A tyrosine on one of the target's helices lies at the centre of the site considered here, with a histidine and a leucine to one side and a pair of glutamates to the other. The target is a DUF433 domain-containing protein from the Terrabacteria group, and the binder is an 82-residue minibinder. All structures and outcomes described here are computed predictions, and none comes from an assay.

Target sequence: MAISPTMDALIEQNSKLRGGRPLIAGTGTTVRTIVGLYKLGLVPEEIAVQLPHLSLAQIYAGLTYYHLHVDAVEADILADAEAQLMAQASQTNDAR

Starting binder sequence: NNDDPITEADRERFRTALDGFEAYVNMILADFAKGQGDPDHLARAVELDARRVERRHRRVLAQDPELRRAFERVMRRFREGR

Folding the sequences together gives this model.
């Protein structure tokens, strides 16, 4: 069995990747994506089915990060929702 | 009779789930030691996720005492390390 993982080993933040959002290290998957599925009611094993490139340890690392940084991750979720709404409004106006 | 007896595949799925859950416990306990986060929130999150593992694998835990004890050891370590 591999060395017992730490959150620091499994979570990466790089200002040049995904706007500096916390990512699962070595992947493009953000903590926000994992939290979104978790908030829909999926347990980590079900999240692993949805995101088959991730191990359960990686998914749990994302949830650990969330539990330690709830305000920051919630702010990221809110900012993404606002950006998506603004993009939809712009597309709707253009389509007319 | 697939409804009653668990299979080796059932056991393997649980072992994988337990490995992941143990890593989670280890990460939470390491952050407790650093004084990071709200300890009541973290404890509730671990207990909730533990109940979800138990529910998902209840047939394994009922039929395989060795695997049940392995899960209980992880939870005991968490509760004693809080």
């Amino acid at each position: 069995m591999a060395i017992s993982p730490t959150m620091d080993a499994l979570i990466e933040q790089n200002s040049k990747l995904r706007g500096g959002r916390p990512l699962i290290a070595g992947t493009g998957t953000t903590v926000r994506t994992i939290v979104g599925l978790y908030k829909l009611g999926l347990v980590p094993e079900e999240i692993a089915v949805q995101l088959p490139h991730l191990s359960l340890a990686q998914i749990y690392a994302g949830l650990t990060y969330y539990h330690l940084h709830v305000d920051a991750v919630e702010a990221d979720i809110l900012a993404d929702a606002e950006a998506q709404l603004m993009a939809q409004a712009s597309q709707t106006n253009d389509a007319r | 009779n697939n409804d009653d007896p668990i299979t080796e595949a059932d056991r393997e799925r649980f072992r994988t789930a337990l490995d992941g859950f143990e890593a989670y416990v280890n990460m939470i306990l390491a952050d407790f030691a650093k004084g990071q986060g709200d300890p009541d929130h973290l404890a509730r999150a671990v207990e909730l996720d533990a109940r979800r593992v138990e529910r998902r694998h209840r047939r394994v835990l009922a039929q395989d005492p060795e695997l049940r004890r392995a899960f209980e050891r992880v939870m005991r370590r968490f509760r004693e390390g809080r």

Two binder helices form the starting interface. From helix 1, Phe21, Tyr24 and Met27 gather around the central tyrosine, target Tyr60. From helix 2, His41, Leu42 and Ala45 cover target His67, while Arg56 and His57 meet the acidic patch formed by target Glu45 and Glu46. Each variant is made from, and compared with, the best design so far, called the parent sequence.

## Variant 1: Y24F

Y24F removes the hydroxyl from binder Tyr24, which rests against target Tyr60 and His67. With this substitution, the predicted association with the target seems to deteriorate. Phe24 keeps both contacts, but binder Phe21 leaves target Tyr60, and binder Asp49 transfers its hydrogen bond from target Tyr38 to Tyr60. The hydroxyl may therefore help to organise the side chains around it.

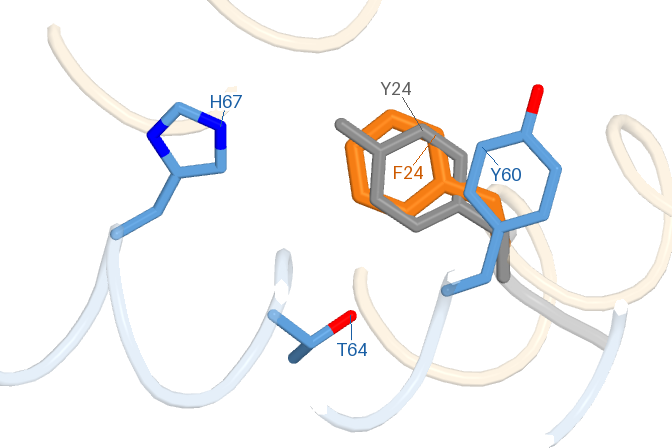
Y24F beside target Tyr60, Thr64 and His67, with the old side chain in gray, the new one in orange and target residues in blue. Each close-up shows one of several predicted models, with close polar atoms joined by dashes; some don't hold up in repeat predictions, and the text doesn't count them.

## Variant 2: A17V

A17V enlarges binder Ala17, a helix 1 residue in contact with target Glu45. Carrying it, the binder is predicted to be impaired in binding relative to the parent sequence. Val17 still touches Glu45, and binder Tyr24 gains target Thr64, but binder Arg56 loses its salt bridge to Glu45. The branched side chain probably disturbs that charge pair.

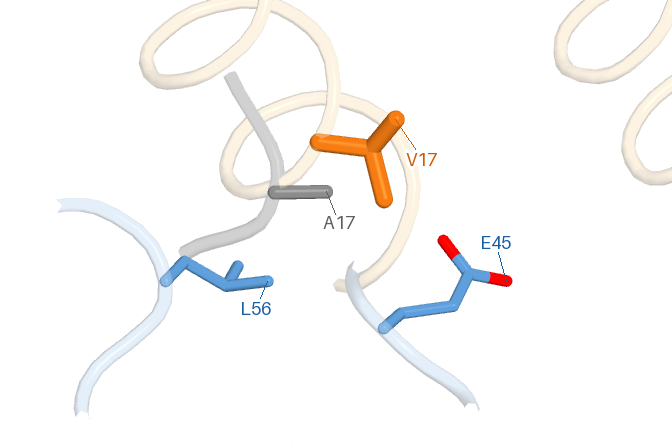
A17V with target Glu45 and Leu56.

## Variant 3: D49A

D49A deletes the carboxylate of binder Asp49, which hydrogen-bonds from helix 2 to target Tyr38. Against the parent sequence, the computed outcome is strongly negative for binding. The binder can no longer be placed reliably on the target, which suggests that a hydrogen-bond acceptor here helps to anchor helix 2.

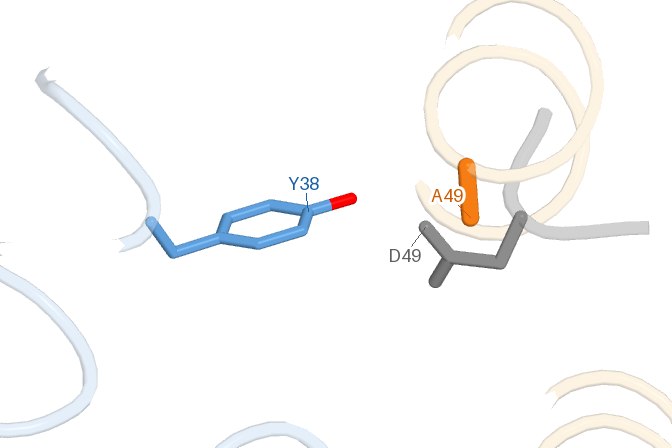
D49A with target Tyr38.

## Variant 4: Y24I

Y24I exchanges the ring of binder Tyr24, lying against target Tyr60 and His67, for a branched aliphatic group. In this variant, the binder's predicted hold on the target is far weaker, and no dependable binding mode emerges. Isoleucine branches close to the backbone and probably lacks the reach and shape to fill the tyrosine's place.

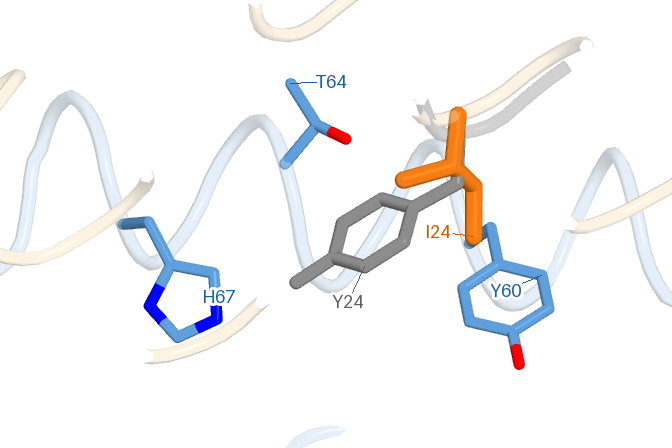
Y24I, superimposed on the parent's pose, with target Tyr60, Thr64 and His67.

## Variant 5: L42N

L42N puts a polar amide in place of binder Leu42, which packs from helix 2 against target His67 and Leu68. With L42N, the modelled association seems to deteriorate sharply, and the binder's position becomes uncertain. The two side chains are of broadly similar size, so the likely cause is the loss of nonpolar surface opposite the target leucine.

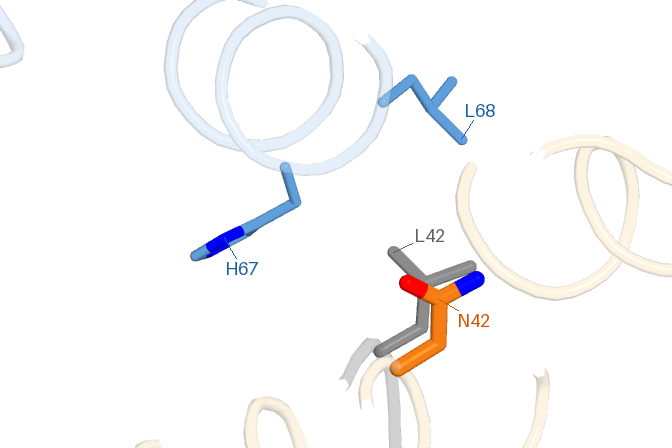
L42N, overlaid on the parent's pose, with target His67 and Leu68.

## Variant 6: Y24H

Y24H offers target Tyr60 and His67 a smaller, more polar ring than that of binder Tyr24. Carrying histidine, the binder is expected to be severely impaired in binding relative to the parent sequence. The complex is too uncertain for contacts to be assigned, but aromatic character alone appears insufficient at this position.

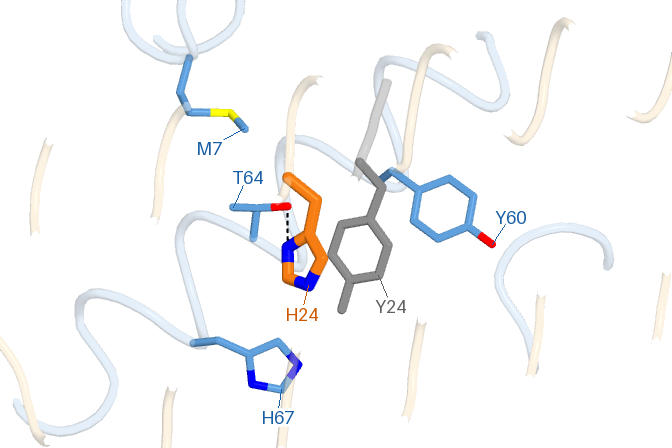
Y24H with target Met7, Tyr60, Thr64 and His67.

## Variant 7: A23R

A23R introduces a long, positively charged side chain at binder Ala23, which only grazes target Pro5 and Ala57 from helix 1. The computed outcome is strongly negative for binding. Arg23 makes the same marginal contacts, and binder Tyr24 adds one with target Thr64, so the contacts do not explain the decline.

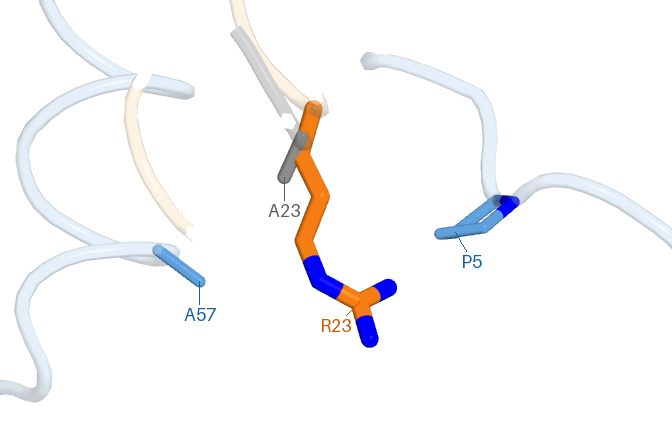
A23R with target Pro5 and Ala57.

## Variant 8: Q36M

Q36M replaces binder Gln36, a loop residue just within reach of target Leu68, with a nonpolar side chain of similar length. In this variant, the predicted hold on the target is essentially unchanged. Met36 remains just as peripheral, which probably explains why its chemistry matters little. The substitution is not carried forward.

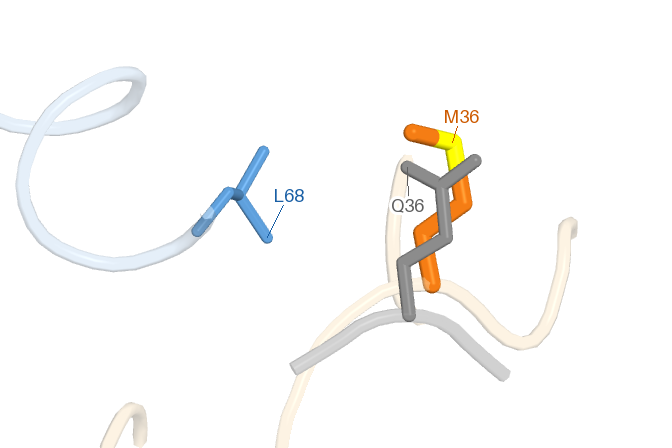
Q36M with target Leu68.

## Variant 9: F21A

F21A removes the ring that binder Phe21 sets against target Tyr60. With alanine here, the predicted association seems to deteriorate greatly, leaving no well-defined complex. The ring may be needed to cover the target tyrosine, to support the packing of the binder's own helices, or both.

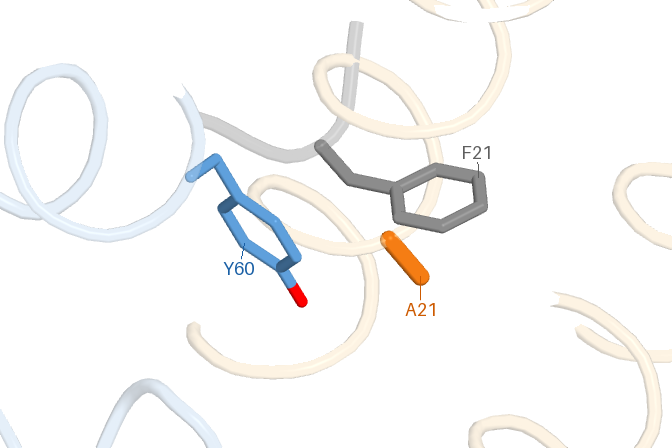
F21A with target Tyr60.

## Variant 10: M27D

M27D places a short, charged side chain at binder Met27, which nestles among target Thr6, Met7, Tyr60 and Ala61. Carrying it, the binder is predicted to bind far less well than the parent sequence, and it has no reliable orientation on the target. Aspartate would probably underfill this largely nonpolar pocket and pay heavily to shed its water there.

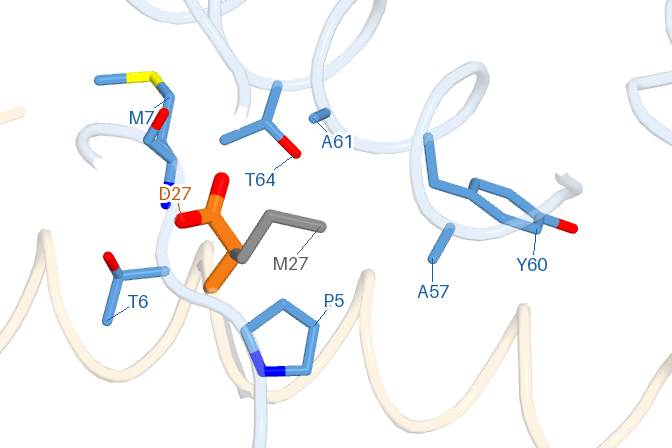
M27D, superimposed on the parent's pose, among target residues including Thr6, Met7, Tyr60 and Ala61.

## Variant 11: D49E

D49E lengthens binder Asp49, the hydrogen-bond partner of target Tyr38, by one methylene group while keeping its charge. Against the parent sequence, the computed outcome is positive for binding, and D49E is carried forward.

Glu49 hydrogen-bonds to target Tyr60 instead of Tyr38, and packs against both Pro44 and Tyr60. Elsewhere, binder Tyr24 gains target Thr64 and binder Lys34 forms a salt bridge with target Asp8, although binder Phe21 loses its contact with Tyr60. Read alongside D49A, this suggests that the site favors a carboxylate, and that the longer chain delivers it to the central tyrosine while adding packing of its own.

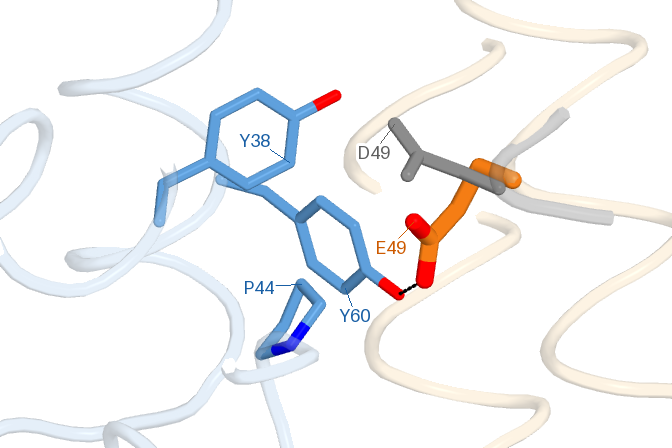
D49E with target Tyr38, Pro44 and Tyr60.

## Variant 12: Y24Q

Y24Q substitutes a flexible amide for binder Tyr24, which in the new parent sequence lies against target Tyr60 and Thr64 and hydrogen-bonds to His67. In this variant, the modelled hold on the target is much weaker, with no trustworthy placement of the binder. Glutamine can form hydrogen bonds, but that ability apparently cannot make up for the lost nonpolar surface.

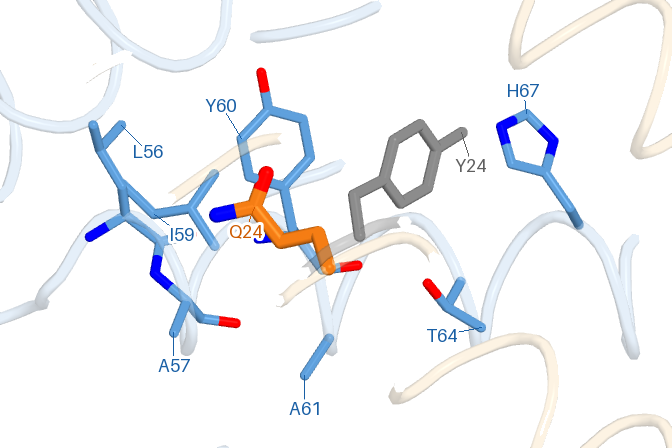
Y24Q, overlaid on the parent's pose, among target residues including Tyr60, Thr64 and His67.

## Variant 13: N26L

N26L replaces binder Asn26, which hydrogen-bonds from helix 1 to target Ser4, with a hydrocarbon side chain. With N26L, the predicted association seems to deteriorate. Leu26 makes no lasting contact with the target, so the substitution probably removes a polar tether to the target's N-terminal loop and supplies nothing in return.

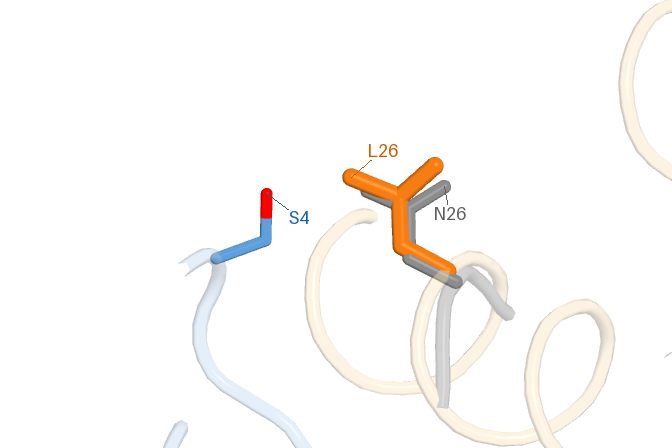
N26L with target Ser4.

## Variant 14: G20F

G20F adds a large ring at binder Gly20, where helix 1 brushes past target Leu56 and Tyr60. Carrying it, the binder is expected to be greatly impaired in binding, and its docking becomes uncertain. The sparse contacts of glycine need not indicate empty space, and the two backbones may pass too closely here to admit phenylalanine.

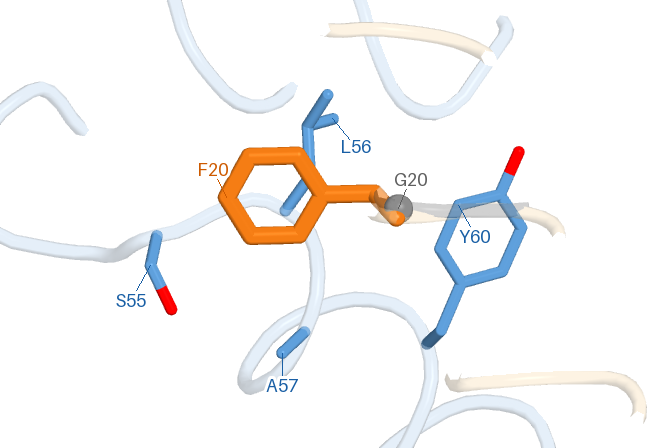
G20F, superimposed on the parent's pose, with target Ser55, Leu56, Ala57 and Tyr60.

## Variant 15: Y24F in the Glu49 background

Y24F now removes a hydroxyl from a binder Tyr24 that hydrogen-bonds to target His67, besides touching Tyr60 and Thr64. Against this parent sequence, the computed outcome is strongly negative for binding. Phe24 packs against all three residues but cannot make the hydrogen bond. That bond is absent from the starting design, which may explain why the same substitution costs more here.

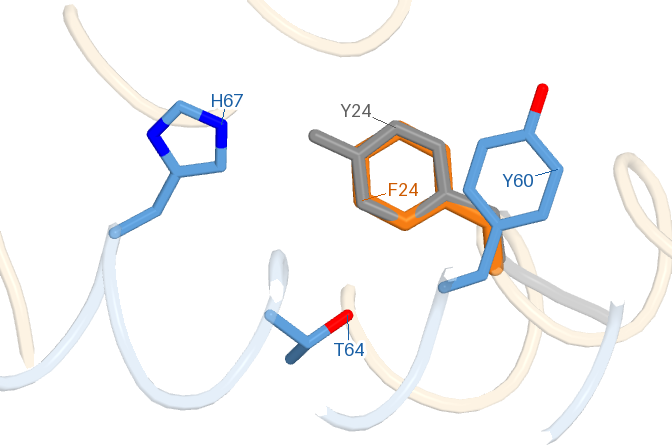
Y24F with target Tyr60, Thr64 and His67.

## Variant 16: M27L

M27L keeps binder Met27's nonpolar character but presents a shorter, branched chain to target Thr6, Met7, Tyr60 and Ala61. In this variant, the predicted hold on the target is weaker. Leu27 retains Thr6, Met7 and Ala61 and gains target Leu10 and Thr64, but it loses Tyr60, and the salt bridge between binder Lys34 and target Asp8 disappears. The pocket appears to select for shape as well as hydrophobicity, with flexible methionine better able to reach the central tyrosine.

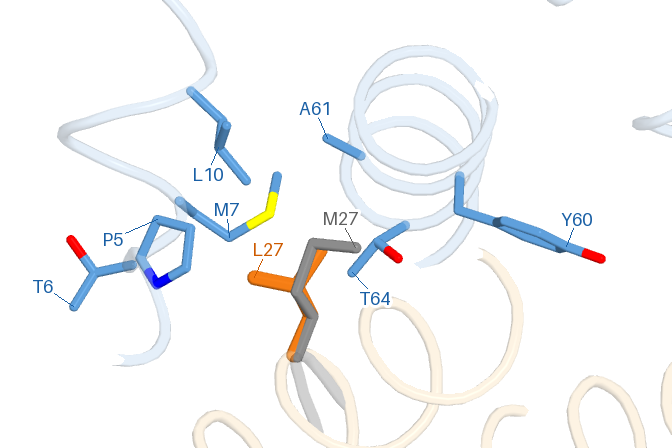
M27L among target residues including Thr6, Met7, Leu10, Tyr60, Ala61 and Thr64.

## Variant 17: D31A

D31A removes the charge from binder Asp31, which sits on helix 1 against target Leu68. With D31A, the predicted association seems to improve, and the substitution joins D49E in the parent sequence.

Ala31 preserves the contact with Leu68. Binder Met27 extends its packing to target Thr64, while binder Tyr24 trades packing against Thr64 for packing against target His67. A methyl group is probably a better neighbour for leucine than a carboxylate with no polar partner on the target, and alanine's preference for helices may also contribute.

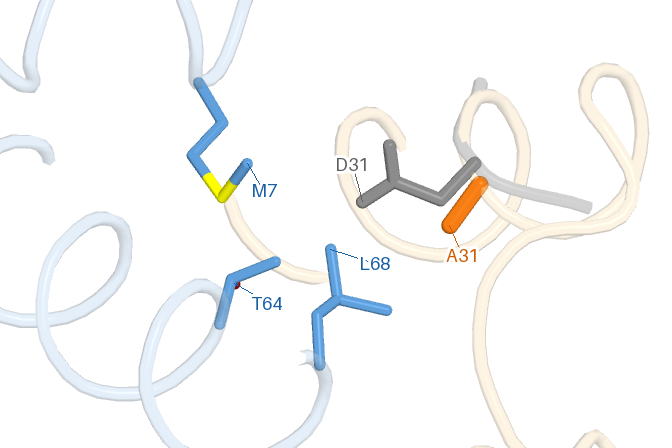
D31A with target Met7, Thr64 and Leu68.

## Variant 18: Y24M

Y24M puts a flexible, nonpolar chain in place of binder Tyr24, which packs against target Tyr60 and His67 and hydrogen-bonds to the latter. Carrying it, the binder is predicted to be impaired in binding, and the parent sequence is retained. Met24 touches only Tyr60. Binder Ile28 gains target Thr64, but binder Ala23 loses target Ala57, and binder Met27 loses target Thr6 and Tyr60. Methionine seems to supply some of the ring's packing without bridging to His67.

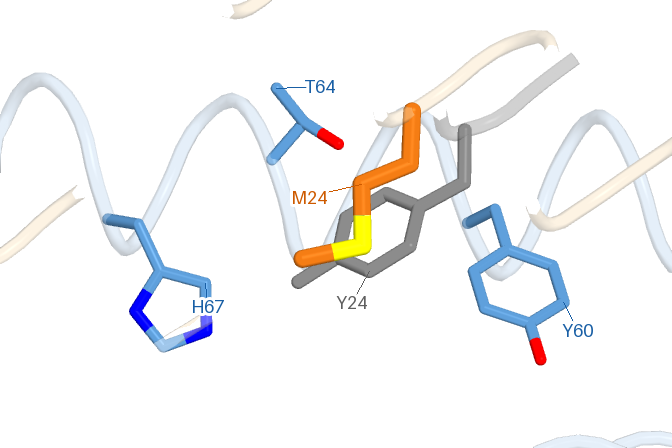
Y24M with target Tyr60, Thr64 and His67.

## The resulting design and the preferences of the site

The best design carries D49E and D31A, and is predicted to bind far better than the starting design, through a confidently modelled interface.

Final binder sequence: NNDDPITEADRERFRTALDGFEAYVNMILAAFAKGQGDPDHLARAVELEARRVERRHRRVLAQDPELRRAFERVMRRFREGR

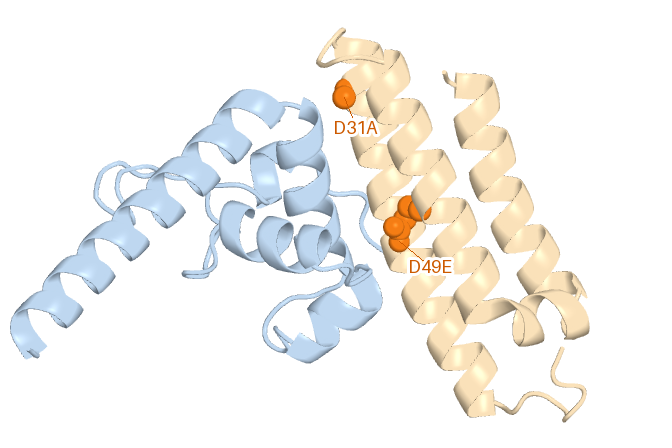
The final complex, with the target in pale blue, the binder in pale orange and the side chains introduced by D31A and D49E as orange spheres.

The predictions favor a binder that surrounds target Tyr60 with closely fitted side chains. On the binder, this means a tyrosine at position 24 that spans target Tyr60 and His67 and hydrogen-bonds to the histidine, a methionine at 27 that fills the adjoining nonpolar pocket, and a glutamate at 49 that hydrogen-bonds to Tyr60 while resting against target Pro44. Phenylalanine is preferred to alanine at binder position 21 in the starting design, although its direct contact is absent from the final complex.

Around this core, the predictions favor nonpolar residues opposite target Leu68, namely binder Leu42 and Ala31, and polar partners at the edges. Binder Asn26 pairs with target Ser4, and binder Arg56 with target Glu45 and Glu46. Binder Lys34, His41 and His57 add polar links to target Asp8, His67 and Glu45 respectively, though these three and Arg56 are not tested by substitution.

The changes to avoid, on this computed evidence, are added bulk at binder Ala17, Gly20 and Ala23, polar or charged groups at positions 27 and 42, and the removal of hydrogen-bonding groups at positions 24, 26 and 49.